User: My target is SufU, a zinc-dependent sulfurtransferase from Bacillus subtilis: MSFNANLDTLYRQVIMDHYKNPRNKGVLNDSIVVDMNNPTCGDRIRLTMKLDGDIVEDAKFEGEGCSISMASASMMTQAIKGKDIETALSMSKIFSDMMQGKEYDDSIDLGDIEALQGVSKFPARIKCATLSWKALEKGVAKEEGGN

My starting nanobody is: EVQLVESGGGVVQPGGSLRLSCAASGFTFSDDDNYWYRQAAGIERELIASINDDGGTWYVKSVKGRFTISRDNSENTMYLQMNSLRAEDTGLYYCAKPKDPNADFLDLLDPDFAYWGQGTLVTVSS

How does it sit?

Model: With each chain numbered sequentially, CDR3 residues Phe105 and Leu106 cover a largely hydrophobic target patch including Ile15, Met16, Ile68 and Phe122. CDR1 and CDR2 lie along target Ser120 to Arg125, where binder Asp32 forms a salt bridge with Arg125. All structures and binding effects here are computed, with none tested experimentally.

User: Sort p.Asp32Asn with p.Leu109Gln: stronger binder, weaker binder, or no change.

Model: A far weaker binder, as predicted. No reliable pose emerges. Removing the charge facing target Arg125 and making the contact with target Arg12 polar could each contribute.

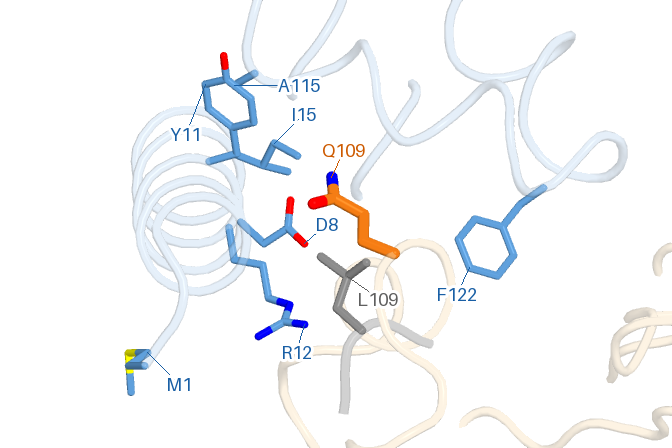
Replacement p.Leu109Gln, old side chain gray and new orange, with target residues including Arg12 and Phe122 in blue. The close-ups each come from a single predicted structure, whose polar contacts are dashed; the discussion ignores those that don't recur across predictions.

User: Characterise the binding outcome of p.Asp33Tyr with p.Phe105Tyr.

Model: Greatly impaired predicted binding. Binder Tyr105 hydrogen-bonds to the backbone of target Gly118 and Val119, but position 33 loses its hydrogen bond to target Ala124. The pose shifts, perhaps to accommodate the bulkier Tyr33, and binder Asp32 loses its salt bridge.

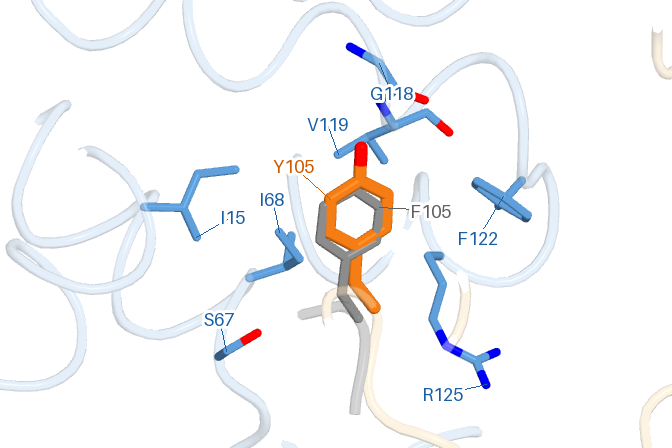
Replacement p.Phe105Tyr with target Gly118, Val119 and Phe122.

User: So if I introduce p.Phe105Lys and p.Leu106Phe, does binding go down?

Model: Yes, it is predicted to drop sharply. The mutant cannot be placed reliably. Lysine's charge probably suits the hydrophobic patch poorly, though its effect is inseparable from that of the larger ring next door.

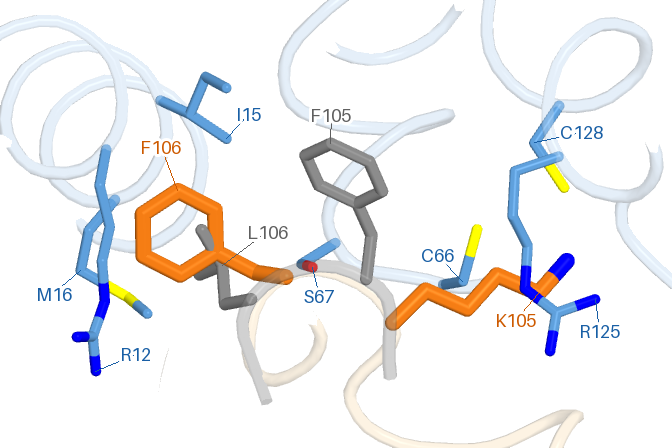
Replacements p.Phe105Lys and p.Leu106Phe with target Ile15, Met16 and Ser67.

User: Tell me whether p.Gly56Trp with p.Phe105Tyr improves affinity.

Model: Yes, predicted affinity improves, and this becomes the working design. In CDR2, glycine only grazes target Pro123, whereas tryptophan reaches target Gln100. Binder Tyr105 keeps the hydrophobic contacts and trades target Arg125 for Gly118. Extra packing from either replacement may explain the gain.

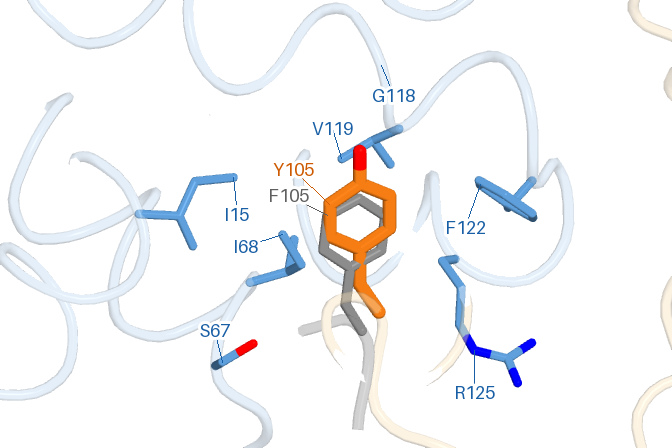
Replacement p.Phe105Tyr with target Ile15, Ile68 and Gly118.

User: Is p.Tyr105Phe with p.Leu106Asp stronger, weaker, or unchanged?

Model: Far weaker, by prediction. Binder Asp106 gains a salt bridge to target Arg12 but gives up leucine's contacts with Ile15 and Ser67, while Phe105 loses target Gly118. The charge pair seemingly cannot make up for the lost packing.

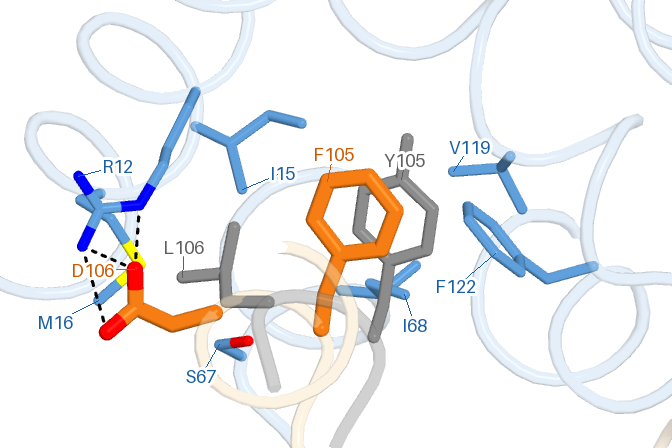
Replacements p.Tyr105Phe and p.Leu106Asp with target Arg12, Ile15 and Met16.

User: What is the binding outcome of p.Asp54Glu with p.Pro101Leu?

Model: Slightly improved binding is predicted, and both are kept. The longer Glu54 in CDR2 forms a salt bridge with target Lys127, where aspartate has no lasting contact. That may outweigh losing the backbone hydrogen bond from binder position 101 to target Arg125.

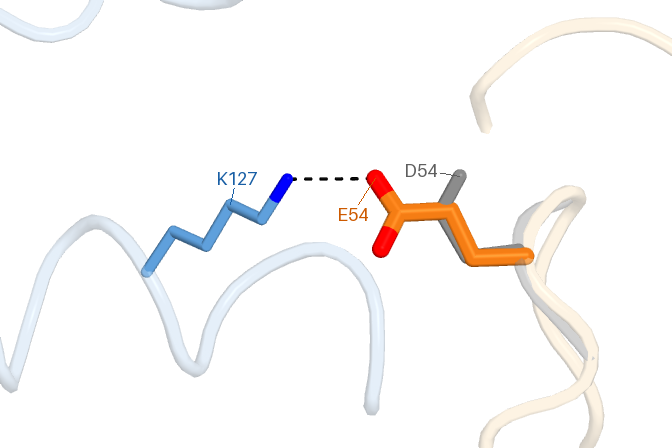
Replacement p.Asp54Glu with target Lys127.

User: If I introduce p.Trp56Phe and p.Leu106Phe, does binding go down?

Model: Yes, modelled binding drops. In the working design, Trp56 rests against target Ile126 and Lys127, while the smaller ring only brushes Pro123. Binder Phe106 adds target Arg12, but neighbouring Tyr105 loses target Ile15 and Gly118, suggesting crowding. Binder Asp32 also loses its salt bridge.

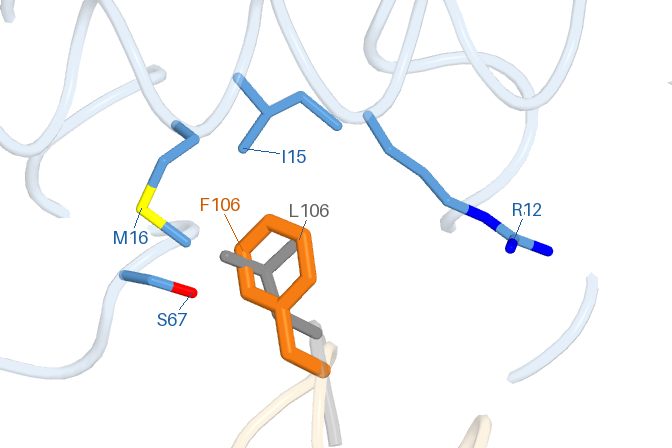
Replacement p.Leu106Phe with target Arg12, Ile15 and Met16.

User: Does p.Phe29Leu with p.Asn52Ser improve affinity?

Model: Yes, computed affinity improves, and both join the working design. CDR1 position 29 has no stable target contact either way, and Ser52 in CDR2 meets target Pro123 and Ala124 as asparagine does. Framework Leu47 gains target Phe122 while Trp56 loses target Lys127, so the contacts offer no clear explanation.

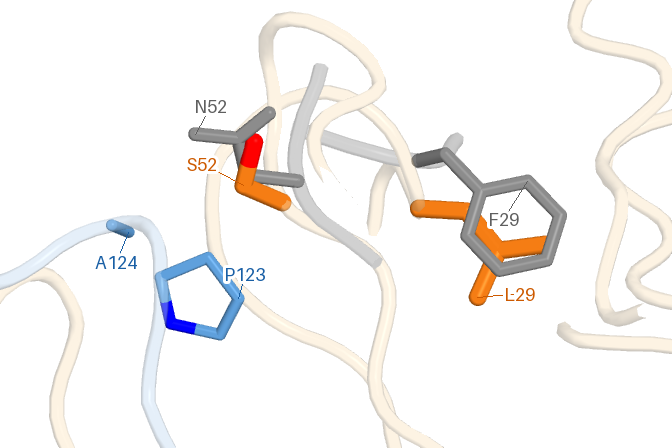
Replacements p.Asn52Ser and p.Phe29Leu with target Pro123 and Ala124.

User: Sort p.Ala103Asp with p.Leu109Tyr: stronger, weaker, or no change.

Model: Much weaker in the prediction, with no dependable pose. In the working design, Ala103's backbone bonds to target Arg125, and Leu109 lies against target Arg12 and Phe122. Added charge or bulk may disturb this CDR3 fit.

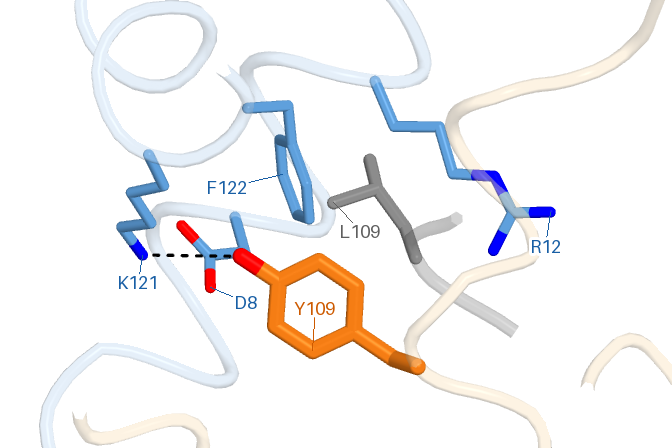
Replacement p.Leu109Tyr with target Arg12 and Phe122.

User: Characterise p.Trp56Arg with p.Leu106Asp.

Model: Impaired binding is expected. Binder Arg56 lies against target Pro123 and Ile126, and Asp106 again pairs with target Arg12 while losing Ile15 and Ser67. Binder Ala103 and Asp104 each lose a hydrogen bond, suggesting that CDR3 sits less snugly.

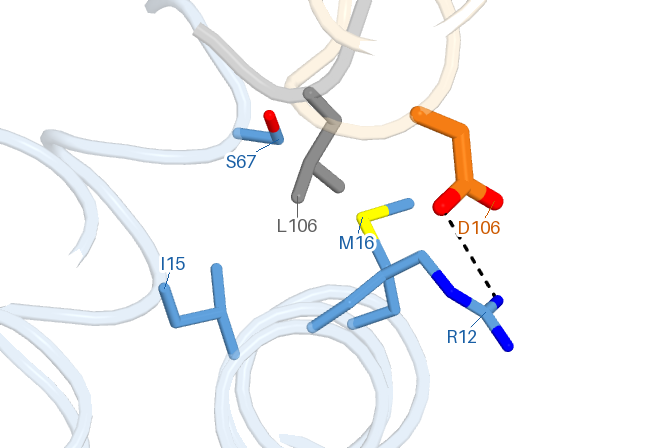
Replacement p.Leu106Asp with target Arg12, Ile15 and Ser67.

User: So with p.Asp33Tyr and p.Trp58Ser, does binding go down?

Model: Yes, predicted binding falls steeply, and the pose is uncertain. Tyrosine removes the carboxylate now engaging target Ala124 and Arg125, and serine removes the CDR2 ring covering target Ser120 and Lys121. Either loss could matter.

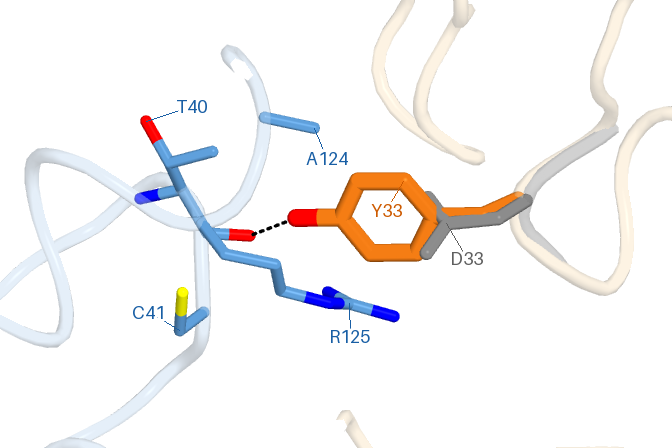
Replacement p.Asp33Tyr, with the old binder laid onto the new pose, beside target Ala124 and Arg125.

User: Tell me whether p.Trp56Arg with p.Ala114Tyr improves affinity.

Model: No, predicted affinity is about steady, so neither is kept. Binder Arg56 replaces tryptophan's glancing contacts with a hydrogen bond to target Pro123's backbone, and Tyr114 in CDR3 just skims target Phe122. Binder Asp33 loses its hold on target Ala124, possibly cancelling any gain.

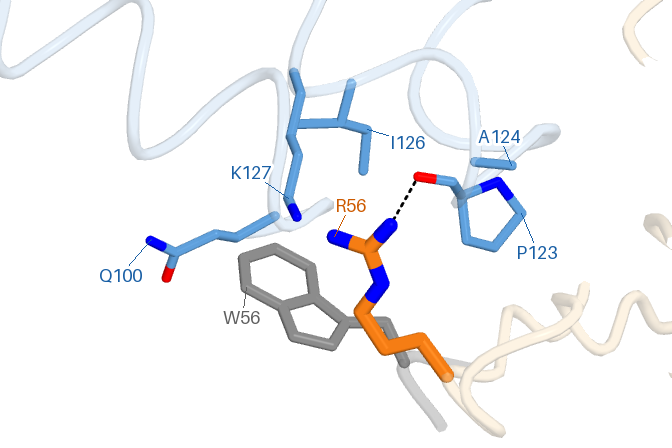
Replacement p.Trp56Arg with target Gln100, Pro123 and Ala124.

User: Is p.Asn102Asp with p.Ala103Gln stronger, weaker, or unchanged?

Model: Weaker, as modelled. Binder position 102 stays at the fringe of target Thr40 and Arg125, and position 103 keeps its backbone hydrogen bond to Arg125. These contacts leave the decline unexplained.

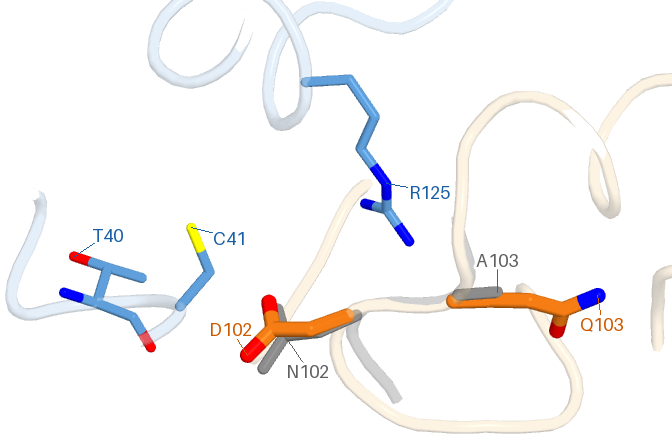
Replacements p.Asn102Asp and p.Ala103Gln with target Thr40, Cys41 and Arg125.

User: Characterise the outcome of p.Asp32Gln with p.Leu109Ile.

Model: Severely impaired predicted binding. Neutral Gln32 loses the salt bridge to target Arg125, and binder Asp33 loses its own too. Ile109 still touches target Arg12 and Phe122 but lacks the backbone hydrogen bond to Arg12. Lost charge pairing is a plausible cause, though isoleucine's branching may contribute.

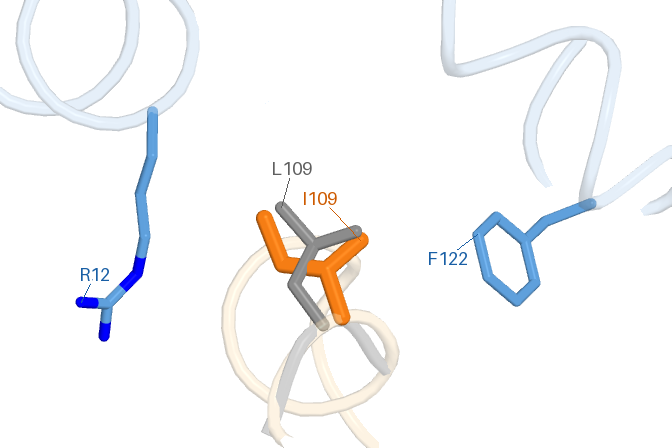
Replacement p.Leu109Ile with target Arg12 and Phe122.

User: If I introduce p.Asn102Tyr and p.Ala103Phe, does binding drop?

Model: Yes, a large drop is predicted. Binder Tyr102 finds no lasting partner, while Phe103 keeps the backbone bond to target Arg125. Binder Asp33 loses its salt bridge and Leu106 loses target Ser67, so the rings may unsettle the surrounding interface.

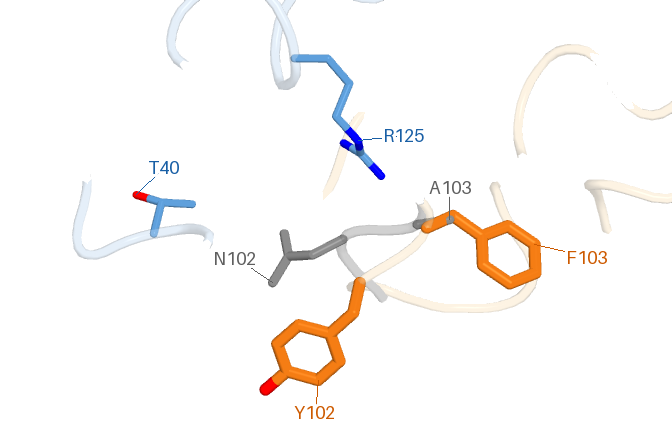
Replacements p.Ala103Phe and p.Asn102Tyr with target Thr40 and Arg125.

User: Does p.Trp56Arg with p.Pro111Leu improve affinity?

Model: No, computed affinity holds roughly steady, and the working design stays. Binder Arg56 rests on target Pro123 and Ile126, where tryptophan makes only light contact, and CDR3 position 111 has no steady partner before or after. Position 56 appears to tolerate either long side chain.

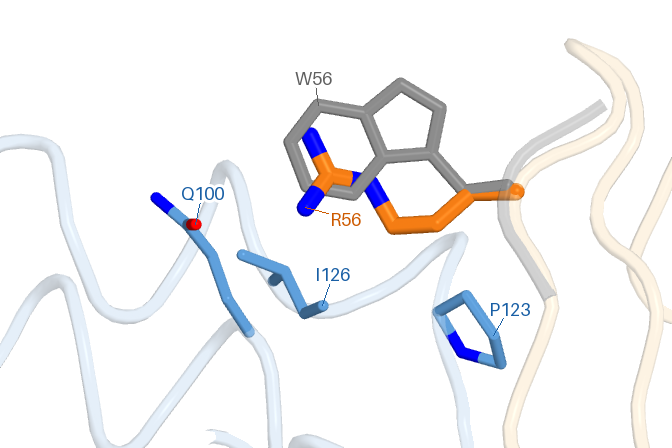
Replacement p.Trp56Arg with target Gln100, Pro123 and Ile126.

User: Which design is best overall?

Model: The one carrying p.Phe29Leu, p.Asn52Ser, p.Asp54Glu, p.Gly56Trp, p.Pro101Leu and p.Phe105Tyr. It is predicted to bind far better than the start, with a confidently modelled interface.

Its sequence is: EVQLVESGGGVVQPGGSLRLSCAASGFTLSDDDNYWYRQAAGIERELIASISDEGWTWYVKSVKGRFTISRDNSENTMYLQMNSLRAEDTGLYYCAKPKDLNADYLDLLDPDFAYWGQGTLVTVSS

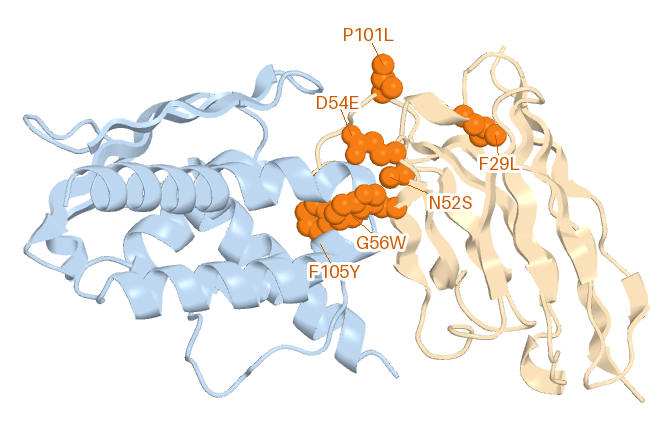
The final complex, target pale blue and binder pale orange, with side chains differing from the start as orange spheres.

User: What does this target want from a binder?

Model: The predictions favor acidic side chains facing its basic ones: binder Asp32 and Asp33 at target Arg125, and Glu54 at target Lys127. Over the target surface around Ile15, Met16 and Phe122, they favor an aromatic residue at binder position 105 and leucines at 106 and 109. Binder Trp58, Asp104 and Leu108 add supporting contacts, with small residues at 52 and 103 and tryptophan or arginine at 56.

They argue against neutralising binder position 32, tyrosine at 33, charge at 105 or 106, and added bulk or charge at 102 and 103. Because the replacements come in pairs, each single-position preference remains an inference.